The target is a bacterial addiction module toxin of the HicA family: MPRIPGVNHLDAVRALEKVGFRIIRQGKHIIMSDGVRQVALPRHNPIKAFTMGGIVQDAGLTVAEFRQLLSVRCQRHCVADRLVRRLD

The starting binder is an antibody Fv: VH: QVQLVQSGAEVKKPGSSVKVSCKASGGTFRNYATHWVRQAPGQGLEWMGGILLKFGIEDYNQRFKGRVTITADESTSTAYMELSSLRSEDTAVYYCARESIYKREYGGFAYWGQGTLVTVSS VL: DIVMTQTPLSLSVTPGQPASISCRSSQSLVALNGNNLLHWYLQKPGQSPQLLIYFVSNRASGVPDRFSGSGSGTDFTLKISRVEAEDVGVYYCMQMGDETETFGQGTKLEIK

The predicted pose of the binder on its target:
Amino acid sequence: MPRIPGVNHLDAVRALEKVGFRIIRQGKHIIMSDGVRQVALPRHNPIKAFTMGGIVQDAGLTVAEFRQLLSVRCQRHCVADRLVRRLD
Amino acid sequence: QVQLVQSGAEVKKPGSSVKVSCKASGGTFRNYATHWVRQAPGQGLEWMGGILLKFGIEDYNQRFKGRVTITADESTSTAYMELSSLRSEDTAVYYCARESIYKREYGGFAYWGQGTLVTVSS
Amino acid sequence: DIVMTQTPLSLSVTPGQPASISCRSSQSLVALNGNNLLHWYLQKPGQSPQLLIYFVSNRASGVPDRFSGSGSGTDFTLKISRVEAEDVGVYYCMQMGDETETFGQGTKLEIK
């Protein structure tokens, strides 16, 4: 699994929302789904690099795509065409 | 379609344990959370806990103070709920329920077993 | 734990008339991303509960459009525009925004 250090759980949530994930429940872990895939995020920060890599893989994203989604300037329109199709 | 089939009714004495099974058909078992909810006669629904094998998550309602153990066997697609140190107030129908992640029903408990009556009597 | 309070606990409704059920939570059900983690179930007599409404306002598969849900934060409402005989049973709200999932006490709907 790729390593993606320095990510906090709120930033991960915001990034995944840009590609259609939404929170389905929250407790000790945050469980998100896009209707096809499911990911579990820890609520502590920073998310360990190996853990974040697994989350990105479970979300069906490349590292490059996820890093782009983390950008504050990136909105739904800044992503690759294949990811836009997941939204609609 | 997902079906959840539970083990049959049980009569237990106070102080003993009961283990209820919930066999799932349809979907990839490890990818779906299975929850346990009970209903005492004439009462409402009470969540007991849940298990999600994909992420190694087990969550428990603190009210049961470790009397509940939830497990699952992926090879048989079966979840289990064991309640120990039974009391008369544990008499209830015990349901298993599954979260759906499909687009039209993701979130909440979309699939329920038929229920298992556990009677605790002295 | 988040306490879920339903009102009324019992309804008796003439067929064809509307019904409204309130569900209030002791804490906000707004998740980190703004979702409200609130669902509704119907338990018909002698049956297991069934999912009716998910995430406040979305009807589950097969649920007639006379059922609608609304609300946010701590106040939520389930409405039935025209009650039919098949709607009898006990309605429960449930929250999934805390470590312990909790249900309301239930609202029993009967036909007059």
């Amino acid at each position: 699994m790729p390593r993606i250090p320095g990510v906090n759980h709120l930033d991960a949530v915001r990034a995944l929302e840009k590609v259609g994930f939404r929170i389905i429940r929250q407790g000790k872990h945050i469980i998100m789904s896009d209707g096809v895939r499911q990911v579990a995020l820890p609520r502590h920060n920073p998310i360990k690099a190996f853990t974040m890599g697994g989350i990105v893989q479970d979300a069906g994203l490349t590292v490059a795509e996820f890093r782009q989604l983390l950008s504050v300037r990136c909105q739904r329109h800044c992503v690759a065409d294949r990811l836009v199709r997941r939204l609609d | 379609q997902v079906q959840l089939v539970q083990s049959g009714a049980e009569v237990k004495k106070p102080g003993s344990s009961v283990k209820v099974s919930c066999k799932a058909s349809g979907g990839t078992f490890r990818n779906y959370a299975t929850h346990w909810v009970r209903q005492a006669p004439g009462q409402g629904l009470e969540w007991m806990g849940g298990i999600l094998l994909k992420f190694g998550i087990e969550d428990y309602n603190q009210r049961f103070k470790g009397r509940v153990t939830i497990t699952a066997d992926e090879s048989t697609s079966t979840a289990y709920m064991e309640l120990s140190s039974l009391r008369s107030e544990d008499t209830a129908v015990y349901y298993c329920a599954r979260e759906s992640i499909y687009k039209r029903e993701y979130g909440g408990f979309a699939y329920w077993g038929q229920g298992t009556l556990v009677t605790v009597s002295s | 734990d988040i306490v879920m309070t339903q009102t009324p606990l019992s309804l008796s409704v003439t067929p064809g008339q509307p019904a409204s059920i309130s569900c209030r939570s002791s804490q906000s059900l707004v998740a980190l991303n703004g979702n409200n983690l609130l669902h509704w179930y119907l338990q018909k007599p002698g049956q297991s509960p069934q999912l009716l409404i998910y995430f406040v306002s979305n009807r589950a598969s097969g649920v007639p459009d006379r059922f609608s849900g609304s609300g946010s934060g701590t106040d939520f409402t389930l409405k039935i525009s025209r009650v039919e005989a098949e709607d009898v049973g006990v309605y429960y709200c449930m929250q999934m925004g805390d470590e312990t999932e909790t249900f309301g006490q239930g609202t029993k709907l009967e036909i007059k």

The site centers on the target's strands and connecting loops from Arg22 to Ala40, with helix residues such as Leu10 and Glu17 alongside. It mixes hydrophobic side chains, charged groups and exposed backbone.

Computation, not measurement, supplies every structure here and every verdict on whether a change helps binding, hurts it or leaves it alone. Each step modifies the running best, initially the starting design. Numbering is sequential along each chain, not by an antibody scheme. Antibody residues are marked heavy-chain or light-chain, and the rest belong to the target.

## Step 1: heavy-chain K54H and F55A, light-chain M96L

Heavy-chain Lys54 grazes Gln38, while heavy-chain Phe55 lies across Gln38, Val39 and Ala40. Light-chain Met96 rests against Arg25 and shares a backbone hydrogen bond with Gln26.

Together, the substitutions are predicted to impair binding. The variant has no reliable modelled pose. Losing the aromatic ring is a plausible cost, but its effect cannot be separated from the others.

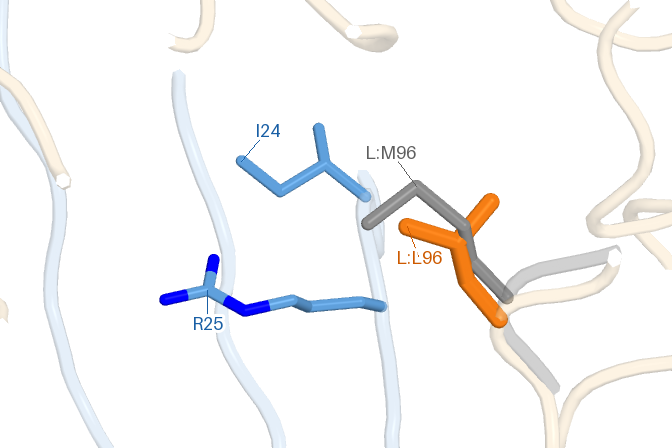
Light-chain M96L beside Ile24 and Arg25, with the old side chain gray, the new one orange and target residues blue. Here and below, any dashes link polar atoms that lie close in one sampled model; some don't hold up in repeat predictions, and the text doesn't count them.

## Step 2: heavy-chain N31D, light-chain L32I and N33M

Heavy-chain Asn31 hydrogen-bonds through its backbone to Gln38. Light-chain Leu32 does likewise to Gln26 and touches Ile30, while light-chain Asn33 hydrogen-bonds to Glu17 and contacts Ile23.

Predicted binding stays about the same, so nothing is kept. Both backbone bonds survive. The new isoleucine meets Leu10 and Ile23, and the methionine lies along Val13, Arg14 and Glu17, perhaps trading a polar bond for packing of similar value.

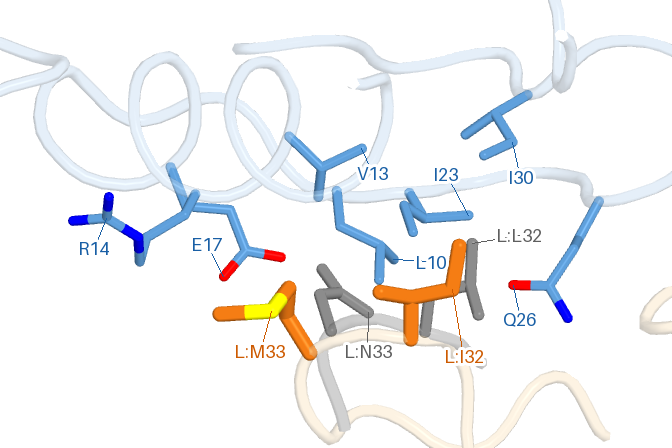
Light-chain L32I and N33M among Leu10, Val13, Arg14, Glu17 and Ile23.

## Step 3: heavy-chain Y106D and G107R, light-chain L37G

In CDR-H3, heavy-chain Tyr106 covers Arg22 and Ile24 and hydrogen-bonds to the former, while heavy-chain Gly107 just reaches Ile24. Light-chain Leu37 sits against Ile23, Arg25 and Gln26.

This combination is predicted to impair binding severely, and no trustworthy pose emerges. Removing both the ring and the leucine probably strips hydrophobic cover from the target strand.

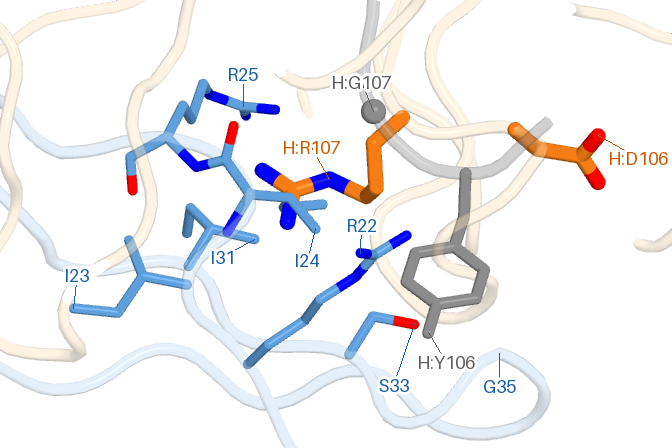
Heavy-chain Y106D and G107R, laid onto the earlier design's pose, near Arg22 and Ile24.

## Step 4: heavy-chain D59K and Y102V, light-chain Y54A

Heavy-chain Asp59 and Tyr102 only brush the target, at Lys28 and Gly35 respectively. Light-chain Tyr54, in the framework, makes no lasting contact.

The set is predicted to preserve binding and is not carried forward. The valine stays marginal, and the lysine brings positive charge near Arg25. Light-chain Glu99 leaves Gly27 and gains a hydrogen bond to the Lys28 backbone, which may offset any repulsion.

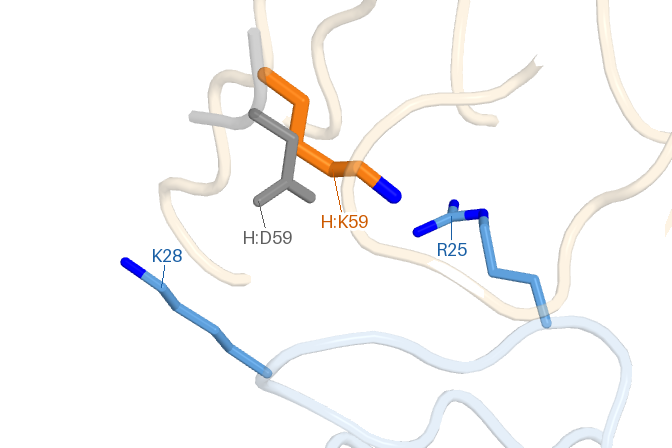
Heavy-chain D59K with Arg25 and Lys28.

## Step 5: light-chain D98S

Light-chain Asp98, in CDR-L3, pairs backbone to backbone with Gln26.

Serine makes no appreciable difference to predicted binding, and the running best stands. The hydrogen bond persists, as one would expect of a contact that does not use the side chain.

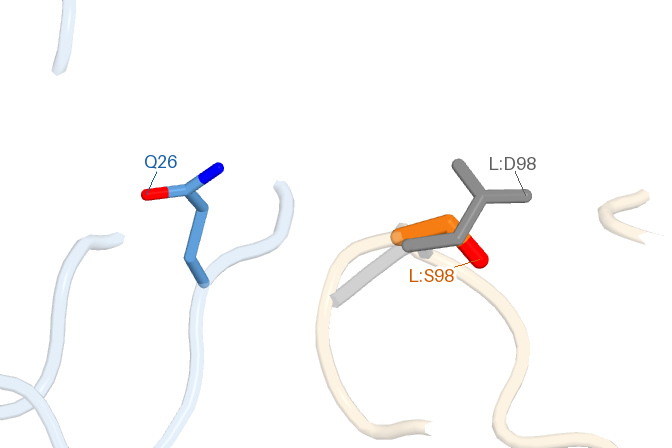
Light-chain D98S next to Gln26.

## Step 6: light-chain L32Y

Tyrosine replaces light-chain Leu32, the CDR-L1 residue that touches Ile30 and bonds through its backbone to Gln26.

Binding is predicted to hold steady, so leucine stays. The tyrosine keeps those contacts, reaches His9 and Leu10, and hydrogen-bonds to Arg43. Meanwhile, heavy-chain Tyr106 loses its bond to Arg22. A richer set of local contacts need not mean a better design.

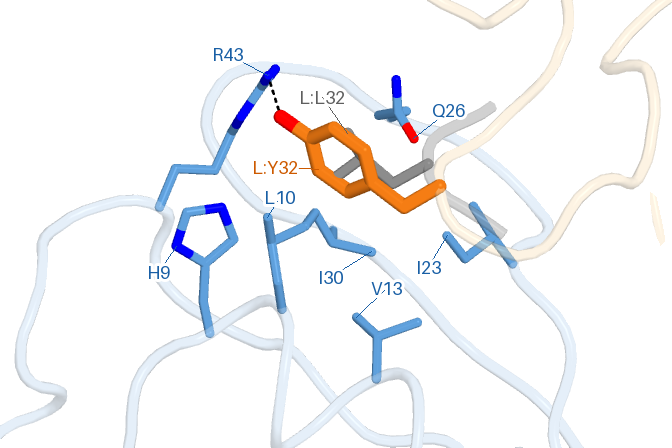
Light-chain L32Y amid His9, Leu10, Gln26, Ile30 and Arg43.

## Step 7: light-chain A31F

The small side chain of light-chain Ala31 tucks against Ile23.

Enlarging it leaves predicted binding roughly unchanged, and the substitution is dropped. The ring settles on Gln26 instead, and heavy-chain His35 meets Arg25. However, light-chain Leu32 loses its bond to Gln26 and light-chain Asn33 comes off Ile23, so gains and losses may cancel.

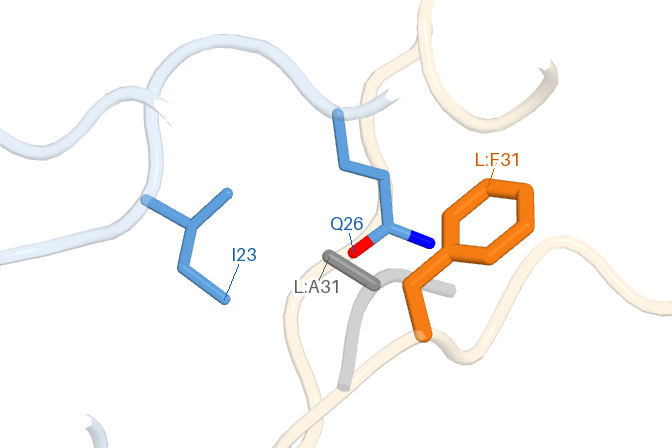
Light-chain A31F with Ile23 and Gln26.

## Step 8: heavy-chain F55M and I57V, light-chain L37A

In CDR-H2, heavy-chain Phe55 spans Gln38 to Ala40 and heavy-chain Ile57 leans on His29. Light-chain Leu37 contacts Ile23, Arg25 and Gln26.

A large loss of binding is predicted, with no dependable pose. The replacements are all still hydrophobic, which suggests that size and shape matter at one or more of these positions.

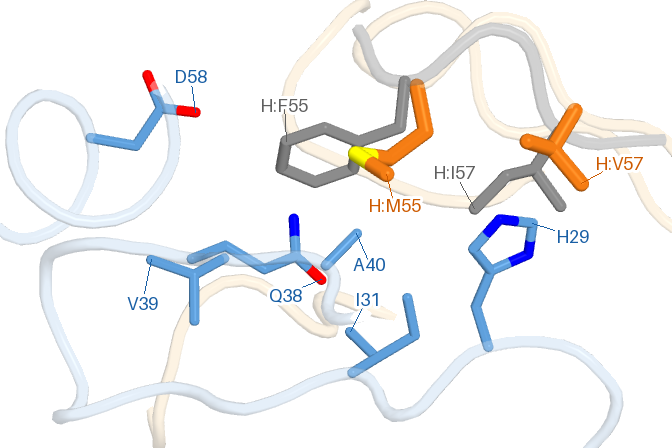
Heavy-chain F55M and I57V, superimposed on the earlier design's pose, near His29, Gln38, Val39 and Ala40.

## Step 9: heavy-chain E99D

Heavy-chain Glu99, in CDR-H3, lies against Arg25 and forms a salt bridge with it. Aspartate carries the same charge on a side chain one carbon shorter.

That alone is predicted to impair binding. The new contacts are uncertain, but the likely problem is reach, since a salt bridge depends on where the charge sits.

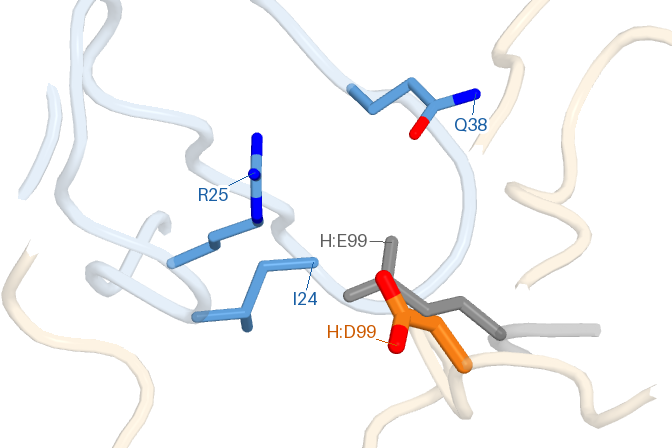
Heavy-chain E99D beside Ile24, Arg25 and Gln38.

## Step 10: light-chain L37F

Light-chain Leu37, nestled against Ile23, Arg25 and Gln26, becomes phenylalanine.

The substitution is predicted to impair binding sharply, and the complex cannot be placed with confidence. A bulky, rigid ring may not fit here. The large predicted losses with glycine and alanine are consistent with a leucine-sized space, though both came with other substitutions.

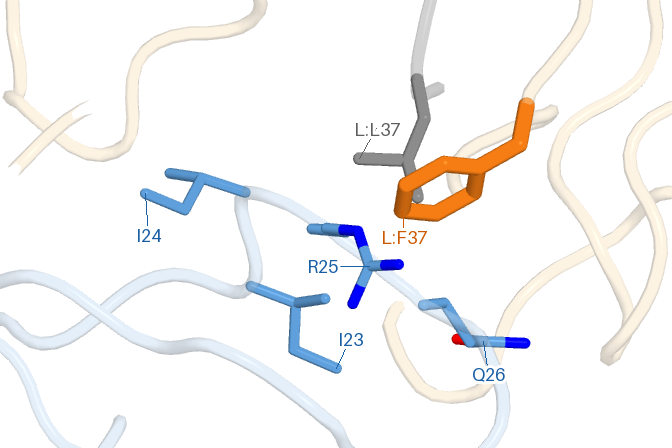
Light-chain L37F with Ile23, Ile24, Arg25 and Gln26.

## Step 11: heavy-chain A33L and F55Y, light-chain V30L

Heavy-chain Ala33 skims Arg25, and light-chain Val30 skims Gln26. Heavy-chain Phe55, over Gln38 to Ala40, acquires a hydroxyl.

Predicted binding falls, leaving no reliable structure to inspect. The hydroxyl could be awkward to bury, or either leucine could crowd its neighbors.

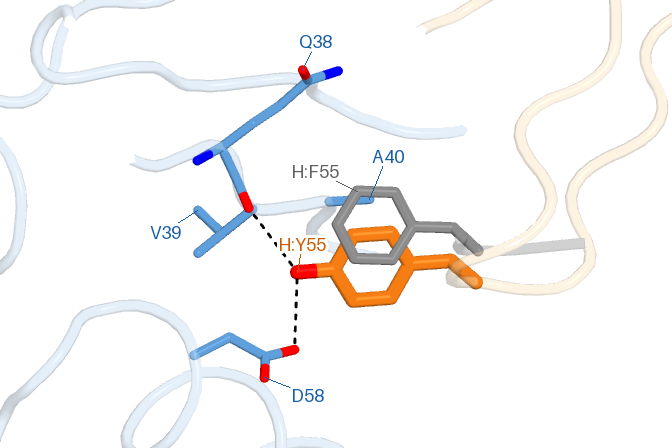
Heavy-chain F55Y near Gln38, Val39, Ala40 and Asp58.

## Step 12: heavy-chain A33V, D59T and E99R

Heavy-chain Ala33 has only a glancing contact with Arg25, as heavy-chain Asp59 has with Lys28. Heavy-chain Glu99 supplies the salt bridge to Arg25.

The trio is predicted to impair binding. Its pose is unresolved, but arginine facing arginine would plausibly turn attraction into repulsion, and step 9 has already shown this position to be sensitive.

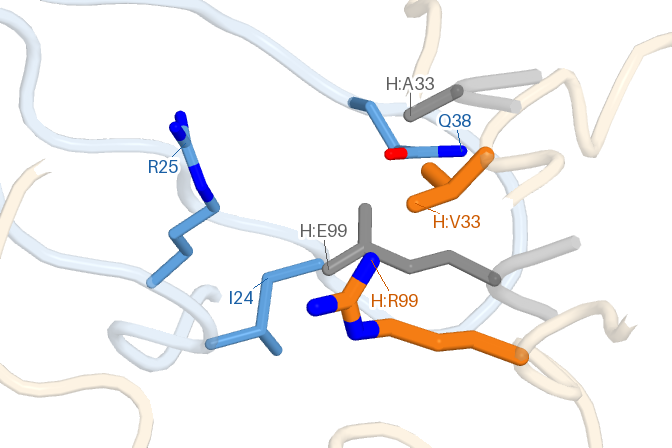
Heavy-chain E99R and A33V with Ile24, Arg25 and Gln38.

## Step 13: light-chain L32R, Y54T and M96Q

Light-chain Leu32 contacts Ile30, light-chain Met96 contacts Arg25, and both bond through their backbones to Gln26. Light-chain Tyr54 has no consistent partner on the target.

Weaker binding is predicted, so the starting design remains the running best. Without a credible pose, contacts cannot explain the loss or assign it to one substitution.

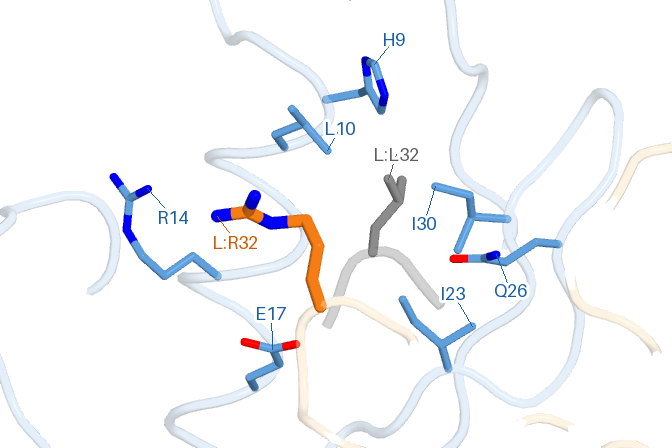
Light-chain L32R among Leu10, Arg14, Glu17, Gln26 and Ile30.

## Step 14: light-chain N33D

Light-chain Asn33 touches Glu17 and Ile23 and hydrogen-bonds to the former. Aspartate has nearly the same shape but a negative charge.

This substitution is predicted to improve binding greatly, and the variant becomes the running best. The aspartate gives up Glu17, stays against Ile23 and hydrogen-bonds to that residue's backbone. Heavy-chain Tyr106 loses its bond to Arg22.

An acid near Glu17 might look unpromising, but a carboxylate is a strong acceptor for a backbone NH. Gripping the strand probably anchors CDR-L1 better than holding a flexible side chain does.

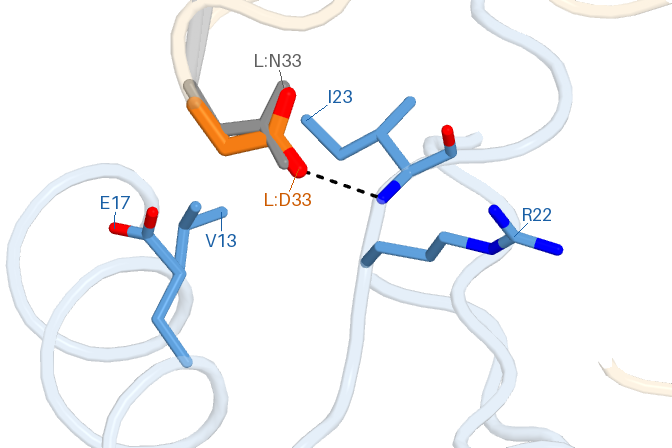
Light-chain N33D with Val13, Glu17, Arg22 and Ile23.

## Step 15: light-chain M96K, G97V and D98S

In CDR-L3, light-chain Met96 rests on Arg25. It and light-chain Asp98 both pair with the Gln26 backbone, while light-chain Gly97 hardly meets that residue.

The combination is predicted to improve binding, and all three substitutions join light-chain N33D in the running best. Lysine retains methionine's contacts, probably using its long hydrocarbon stem against Arg25. The valine's backbone now bonds to Gln26 as the serine recedes. Heavy-chain Glu99 gains contact with Ile24 while light-chain Leu37 loses it, and light-chain Asn35 loses its bond to the Ile23 backbone.

Replacing glycine may stiffen the loop in a useful shape. Light-chain D98S was neutral alone in step 5, but no single substitution can be credited here.

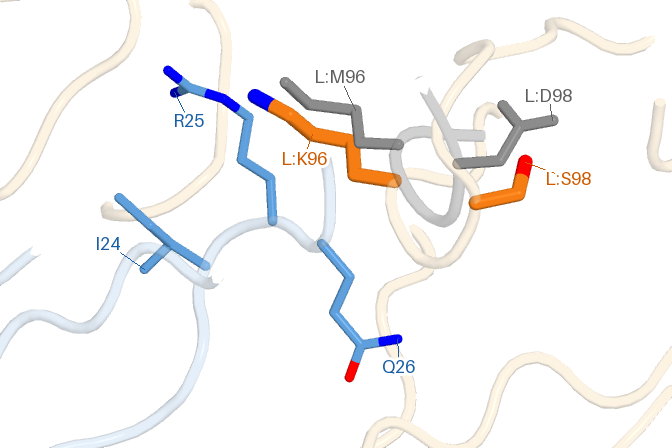
Light-chain M96K and D98S alongside Ile24, Arg25 and Gln26.

## Step 16: heavy-chain G107D, light-chain D33I and N35H

Heavy-chain Gly107 sits at the fringe of Ile24. Light-chain Asp33 holds the Ile23 backbone, and light-chain Asn35 leans on Arg22.

Binding is predicted to suffer badly, and the variant is discarded. The new aspartate remains peripheral, while the isoleucine turns to Leu10, Val13 and Arg14. The histidine keeps Arg22 and bonds to the Ile23 backbone. Among other shifts, light-chain Glu99 gains a salt bridge to Lys28, but the heavy chain loses contacts with Ile24, Arg25 and Gly35.

Losing the light-chain Asp33 anchor is a likely contributor, given step 14, although it is not tested alone here.

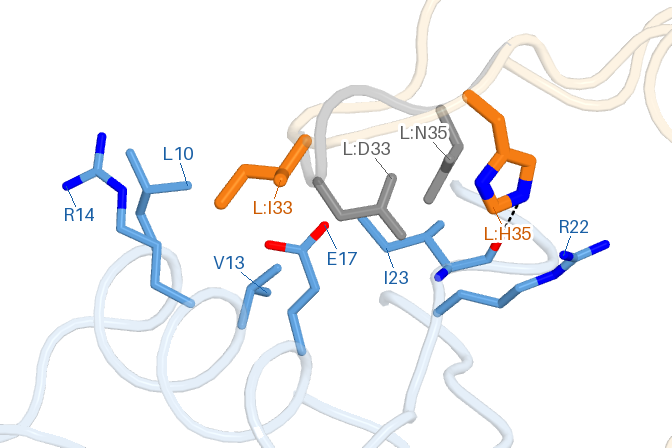
Light-chain D33I and N35H near Leu10, Val13, Arg14, Arg22 and Ile23.

## The overall best

The design from step 15 carries light-chain N33D, M96K, G97V and D98S and is predicted to bind far better than the start: VH: QVQLVQSGAEVKKPGSSVKVSCKASGGTFRNYATHWVRQAPGQGLEWMGGILLKFGIEDYNQRFKGRVTITADESTSTAYMELSSLRSEDTAVYYCARESIYKREYGGFAYWGQGTLVTVSS VL: DIVMTQTPLSLSVTPGQPASISCRSSQSLVALDGNNLLHWYLQKPGQSPQLLIYFVSNRASGVPDRFSGSGSGTDFTLKISRVEAEDVGVYYCMQKVSETETFGQGTKLEIK

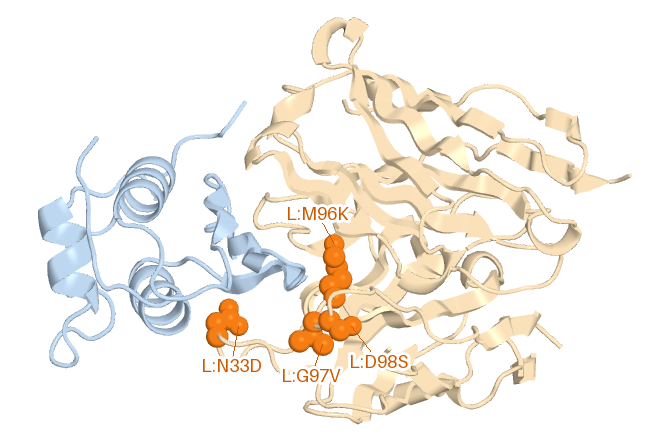
The final complex, with the target pale blue, the binder pale orange and side chains that differ from the start as orange spheres.

## What this target wants

The predictions favor a binder that grips the Arg22 to Gln26 strand by both backbone and side chains. The clearest preference is aspartate at light-chain 33, bonded to the Ile23 backbone. They also favor a medium-sized leucine at light-chain 37 and a glutamate at heavy-chain 99, long enough to pair with Arg25. Lysine, valine and serine at light-chain 96 to 98 are favored as a group, presenting backbone to Gln26.

Aromatic packing surrounds this core, with heavy-chain Phe55 over Gln38 to Ala40 and heavy-chain Tyr106 over Arg22 and Ile24. Both look worth keeping, though they were only changed in combinations.

The predictions argue against shortening heavy-chain Glu99 or making light-chain Leu37 aromatic and, less directly, against reversing the former's charge or shrinking the latter. Rings at light-chain 31 or 32 are tolerated but bring no predicted gain. Close fit and well-placed hydrogen bonds appear to count for more here than added bulk.